# A 90-residue binder on a GNAT-family acetyltransferase, round by round

The target is a GNAT-family acetyltransferase from *Methanosarcina acetivorans*, possibly one domain of it. Enzymes of this family transfer acetyl groups from acetyl-CoA. Every structure and outcome below was computed by a model; none was measured.

Target sequence: MIDMFPMEKGEEQETYELIVRVFHKYVAPVYSENGVARFLGMLSPEGLSEMNNGKNSFVIVARDQSKIIGMISVINDSHIALFFVSPRYQGKGIGKNILDEAIKNCLNRNPELSAVTVSSSPNSKSFYEEAGFEVIGNEINEEGLRFTPMRKLLRQ

Starting design: QGSPIDFEKYPDEFIRLLRVFVRNFEKLYPQLENLSKFSDKELDRIAESLPPKEKEAIEILKELLRAYREGASKEELERIVKRIREVLNR

The predicted pose of the binder on its target:
Amino acid sequence: MIDMFPMEKGEEQETYELIVRVFHKYVAPVYSENGVARFLGMLSPEGLSEMNNGKNSFVIVARDQSKIIGMISVINDSHIALFFVSPRYQGKGIGKNILDEAIKNCLNRNPELSAVTVSSSPNSKSFYEEAGFEVIGNEINEEGLRFTPMRKLLRQ
Amino acid sequence: QGSPIDFEKYPDEFIRLLRVFVRNFEKLYPQLENLSKFSDKELDRIAESLPPKEKEAIEILKELLRAYREGASKEELERIVKRIREVLNR
């Protein structure tokens, strides 16, 4: 049974370790060495805590029993900033469930919200398309990081 | 799914994380190697739409990263970090 809740005090280190592990194994190979460094250089358990407790941002974790197996963070109450799922749990709809929980939380915080956005890595573009996101601009390749801006329109 | 943050589009998030870094410098010191991969040009793009205080903090961050690349001691780096912290707390 997979539970999805806002990240709790004391979960920051485990969430950080999940992100680093998934990023290194499955995402980093498609980025340049400098792009990897810039991602890791701004990532910390303290940063996750600040994001979760800050204005207009939050972190949701997914747990299988006591183990954190996925996370999503949102900034500006509308933009997906970080989104990682353990590979053993991919392909089972868990990613979509985490995303849906984040969107539900966005709507709870702002019922008039019309869209959510993401800057998708190349690896995630098809996932977001299948989840109802559409491309809204050309891929940007900046200093070894590649992003495709995408948006999901929300219905009332 | 591994989506990085586009700091040029969300420069306020960069500043939030910079505050975390300077607040926790003793613990987060090892991250300087990775942070040093931000170029001055990239930092200028992030700073382009920021208010004057935060732009000043970014200029001092460039100083910090340059000093790190040049082999400055942790003590020297800490003094620069203090200046960033002071600017952000004004």

The starting design sat on the target in two parts. Its N-terminal loop ran beside target strands, with Q1 against the target's F83 and F127, and Y10 against I75, N76 and H79. Its first helix lay near target helices: F14 and L17 met the target's M42, while R16, R23 and K27 faced the acidic E46 and E50. Beyond that helix, F38 touched the target's R38 and M42, and R45 formed a salt bridge with E143.

Each round started from the working design, which was replaced only when a variant was predicted to be better.

## Round 1: V20K + N34F + F38Q

Two changes fell in the binder's first helix and one, F38Q, in the loop after it. Together they were expected to make a much weaker binder, so the starting design remained the working design. Before, V20 touched the target's E46, G47 and E50, N34 lay against A37 and L40, and F38 met R38 and M42. None of the three new side chains could be placed reliably. Losing the aromatic ring at 38 may have contributed, but the changes were not separated.

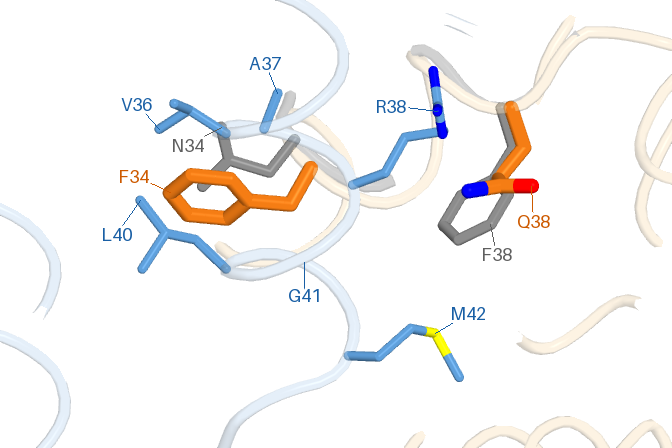
N34F and F38Q, with the old side chains gray, the new ones orange and the target's residues blue, including A37, R38, L40 and M42; the variant is laid onto the earlier design's pose. The close-ups each come from a single predicted structure, whose polar contacts are dashed; the text follows the consensus of the predictions, so the two can differ.

## Round 2: Y10M

This single change was in the binder's N-terminal loop. It was computed to be unfavorable, and was not kept. Y10 had touched the target's I75, N76 and H79 and hydrogen-bonded to H79. M10 still reached I75 and H79, but lost N76 and the hydrogen bond. The likely reason is that methionine is nonpolar where tyrosine offers both a ring and a hydroxyl.

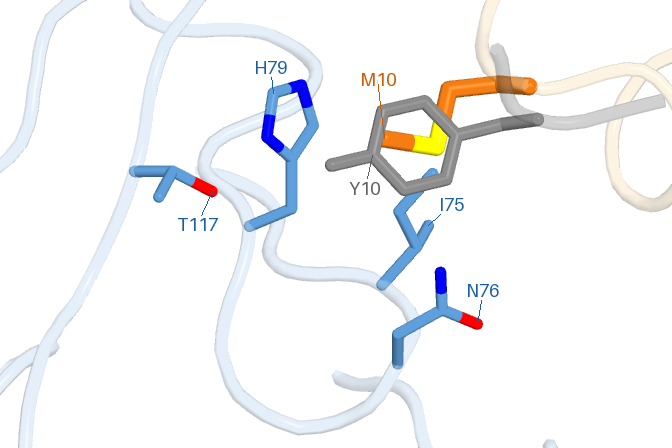
Y10M beside the target's I75, N76, H79 and T117.

## Round 3: E13N

Position 13 opens the binder's first helix. The variant was predicted to bind about as well as the working design, which stayed in place. Both E13 and N13 touched the target's I75. Elsewhere, Q1 gained F84 and a side-chain hydrogen bond to the backbone of V85, and S3 gained contact with S119. These additions brought no predicted benefit; perhaps one polar side chain simply stood in for another.

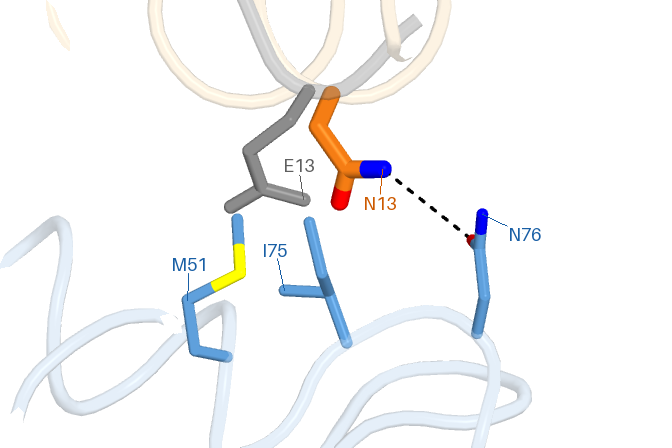
E13N near the target's M51, I75 and N76.

## Round 4: R16L + L18S + R45H

R16L and L18S were in the first helix, R45H in the second. The combination was expected to be a far weaker binder and was dropped. R16 had lain against the target's E50 and hydrogen-bonded to S57, R45 had formed a salt bridge with E143, and L18 had made only marginal contact with M42. No reliable placement was predicted for the replacements. A plausible cause is lost charge pairing, since leucine cannot pair with an acid, but no change was tested alone.

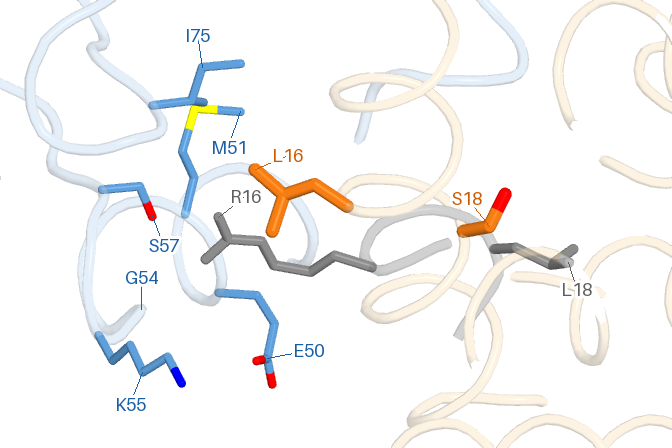
R16L and L18S, with target residues E50, M51, G54, K55, S57 and I75.

## Round 5: D6S

This change was in the N-terminal loop. It was computed to be favorable, by a plain margin, and S6 was carried into the working design. D6 had been only loosely near the target's S119 and F147. S6 touched F147 and hydrogen-bonded to E142. Removing a negative charge close to that glutamate probably helped. Nearby, I5 gained L82, E8 gained contact with E142, and S39 gained a hydrogen bond to E143, while Y10 lost N76 and N34 lost L40.

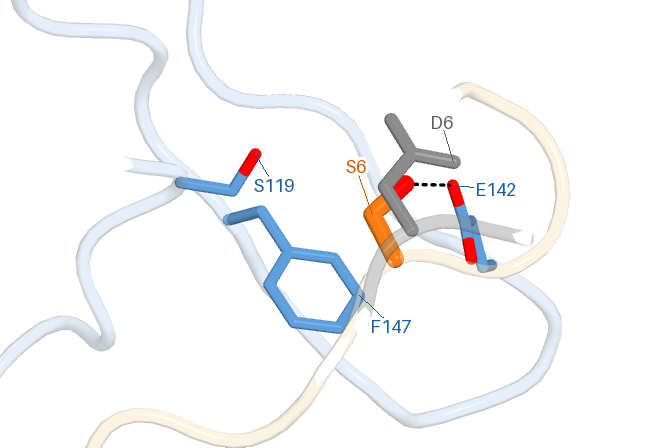
D6S with the target's S119, E142 and F147.

## Round 6: S3M + Y10L + E13K

Two loop changes were joined by one at the start of the first helix. As a set they were predicted to weaken binding greatly, so the working design kept its S3, Y10 and E13. S3 had hydrogen-bonded to the backbone of the target's S119; M3 only touched that residue. L10 kept I75 but lost H79 and its hydrogen bond, while K13 still met I75. Q1 also lost F127, I5 lost L82, and S6 lost F147. Two nonpolar side chains replacing hydrogen-bonding ones may explain part of the drop.

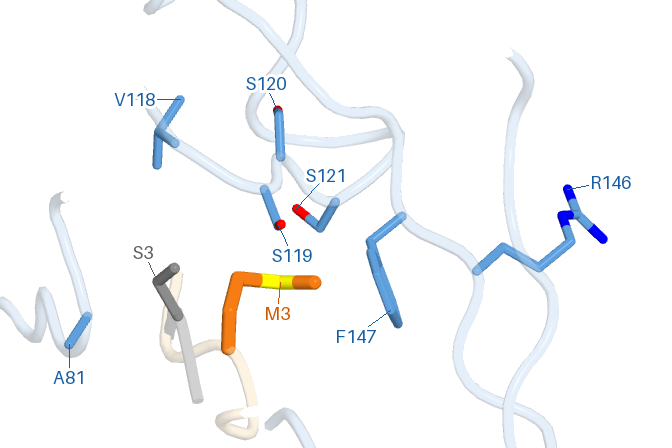
S3M among the target's A81, V118, S119, S120, S121, R146 and F147.

## Round 7: P4K + F14E + E42S

These changes were spread over the loop, the first helix and the second helix. The variant was expected to be a much poorer binder and went no further. P4 had rested against the target's Y31, F39 and F147, and F14 against M42. E42 had touched E143 despite lying near two like charges, E142 and E143. None of the new side chains had a dependable predicted position. Putting charge at 4 and 14, beside mostly nonpolar neighbors, is one likely problem, though the three effects cannot be separated.

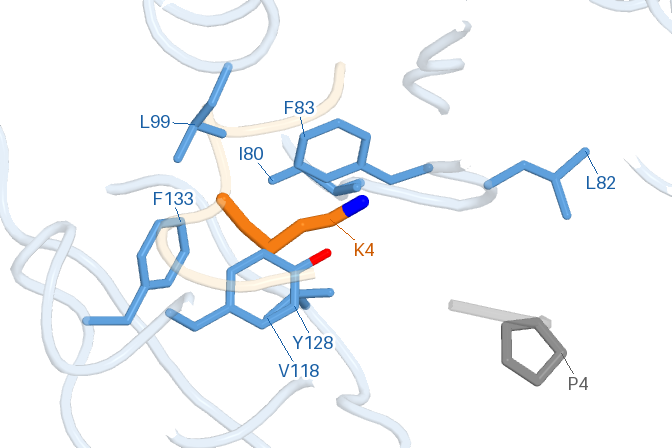
P4K laid onto the earlier design's pose, with target residues I80, L82, F83, L99, V118, Y128 and F133.

## Round 8: E8D

The change shortened an acidic side chain in the N-terminal loop. It was computed to be unfavorable, and E8 stayed. Both E8 and D8 touched the target's E142, with like charges close together. The one recorded loss was elsewhere: S39 no longer hydrogen-bonded to E143. The contacts at position 8 do not explain the result.

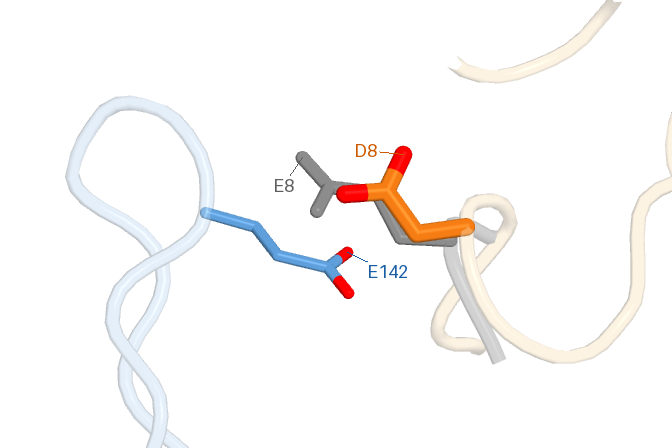
E8D beside the target's E142.

## Round 9: G2A

A methyl group was added near the binder's N-terminus. No real difference in binding was predicted, and the working design kept G2. A2 held the backbone-to-backbone hydrogen bond with the target's F83, touched V27 and F84, and made backbone hydrogen bonds to S121 and S124. Q1 gained V85 but lost its hydrogen bond to S124, while S3 exchanged the backbone of S119 for Y128. Gains and losses may have roughly cancelled.

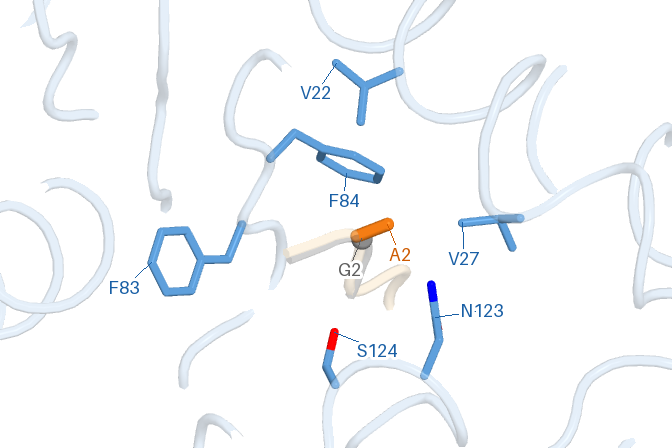
G2A with the target's V22, V27, F83, F84, N123 and S124.

## Round 10: E8R

This change reversed the charge at position 8. The result was predicted to be level with the working design, which was retained. R8 still touched the target's E142, now without like charges facing each other. Opposite charges ought to suit each other, yet no salt bridge appeared, and the contacts do not show why the swap was neutral.

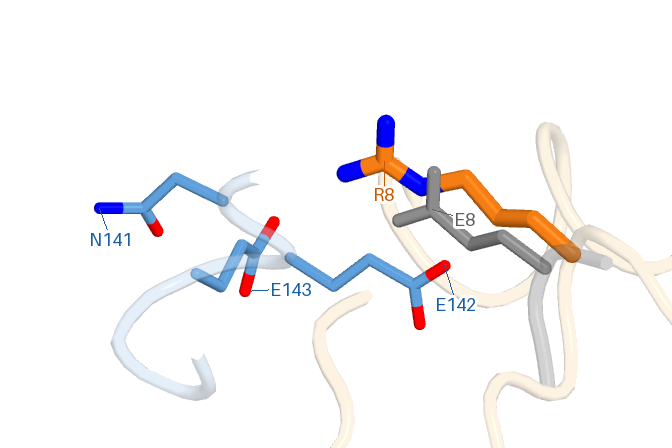
E8R near the target's N141, E142 and E143.

## Round 11: S6R + F7Y + N34I

Two neighboring loop positions and one in the first helix changed together. The trio was expected to bind far more weakly, and was set aside. R6 kept the target's F147 and gained S119, but lost the hydrogen bond to E142 and came near R38, a like charge that probably repels it. Y7 still touched M42, and I34 exchanged A37 for L40. E8 gained a salt bridge with R38 but lost E142, while P4 lost F39 and I5 lost L82. The share of each change is unknown.

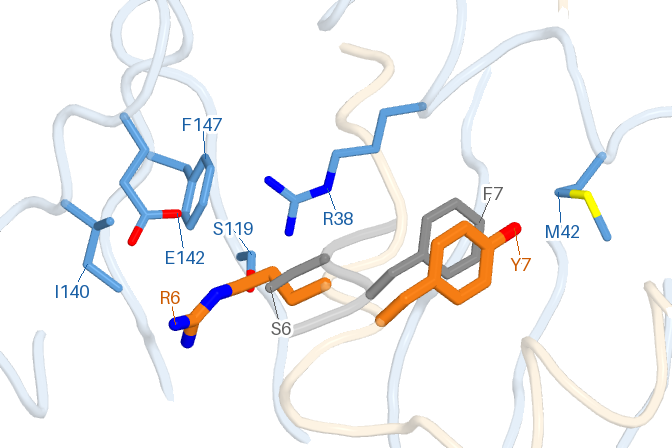
S6R and F7Y, with target residues R38, M42, S119, I140, E142 and F147.

## Round 12: E13V

Position 13 now received a nonpolar side chain. Predicted binding was essentially unchanged, so E13 remained. V13 touched the target's I75, as E13 had. R16 gained a side-chain hydrogen bond to the backbone of E50, G2 gained a backbone hydrogen bond to S124, and S3 moved from the backbone of S119 to Y128. Valine's small size may have limited any benefit.

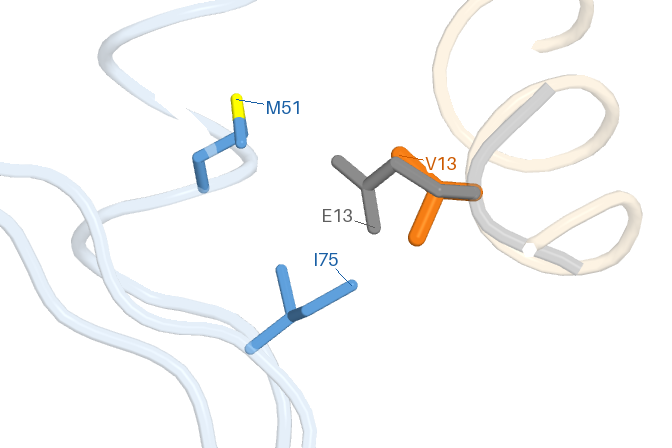
E13V with the target's M51 and I75.

## Round 13: F7A

This change cut a loop phenylalanine down to alanine. It was computed to be strongly unfavorable, and F7 was kept. A7 still touched the target's M42, but with a much smaller nonpolar surface, which is the likely reason. Around it, L17 lost G47, L35 lost M42 and S39 lost its hydrogen bond to E143; N34 regained L40. As the only change made, it ties the loss to position 7.

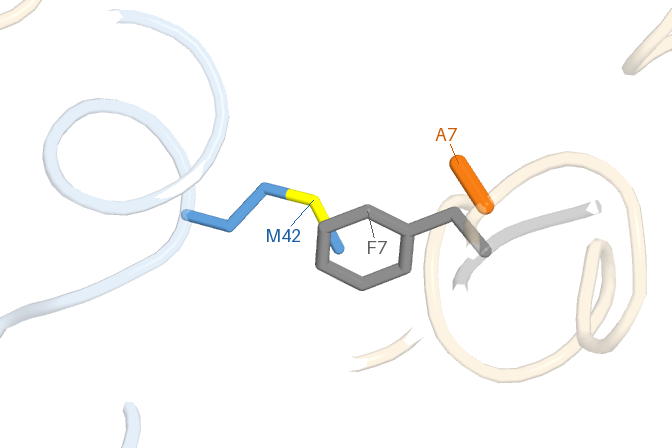
F7A against the target's M42.

## Round 14: P4N

Asparagine took the place of proline in the N-terminal loop. It was expected to make neither a stronger nor a weaker binder, and P4 stayed. N4 kept the target's Y31 and hydrogen-bonded to it, and its backbone bonded to that of S119, but F39 and F147 were lost. The added polar contacts perhaps offset the missing nonpolar ones.

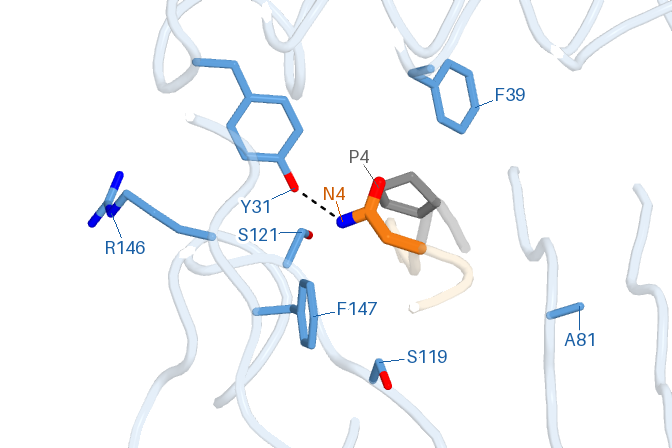
P4N among the target's Y31, F39, A81, S119, S121, R146 and F147.

## Round 15: P4A + K9Q + E13L

Two loop changes were combined with one at the start of the first helix. The set was predicted to be a plainly stronger binder and became the working design. A4 left the target's Y31 and F39, kept F147, gained L145, and formed a backbone-to-backbone hydrogen bond with S119. Q9 made only marginal contact, where K9 had touched I140. L13 kept I75 and added M51; its larger nonpolar side chain may have helped, but no change was tested alone.

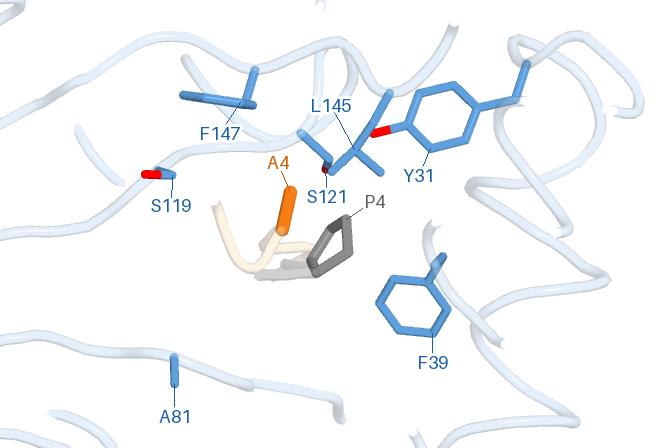
P4A with the target's Y31, F39, A81, S119, S121, L145 and F147.

## The best design

The design from round 15 was the best overall, and was predicted to bind far more strongly than the starting one. It carries P4A, D6S, K9Q and E13L.

Final design: QGSAISFEQYPDLFIRLLRVFVRNFEKLYPQLENLSKFSDKELDRIAESLPPKEKEAIEILKELLRAYREGASKEELERIVKRIREVLNR

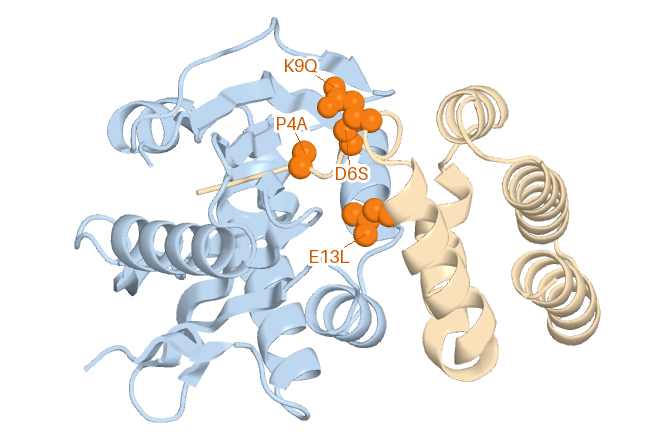
The whole final complex, with the target pale blue, the binder pale orange, and the side chains that differ from the start shown as orange spheres.

## What this target wants from a binder

The predictions favor a large aromatic at binder position 7, against the target's M42, and a tyrosine at 10, where it can touch I75 and hydrogen-bond to H79. These have the clearest support, from single changes. At 6, beside the target's E142 and F147, they favor a small, uncharged, polar serine over aspartate; arginine there appeared only in a failed combination.

Position 13 tolerated asparagine and valine. Leucine, reaching the target's I75 and M51, came with a gain, but alongside two other changes. Position 4 accepted asparagine, and alanine was part of the same gain; lysine appeared only in a poor set. At 8, arginine matched glutamate, while aspartate was worse.

Basic side chains at 16 and 45, facing the target's acidic E50 and E143, and aromatics at 14 and 38, near M42 and R38, seem worth keeping, though they were tested only in groups. The predictions advise against trimming F7, removing Y10's hydrogen bond, or placing an acid at 6 beside E142.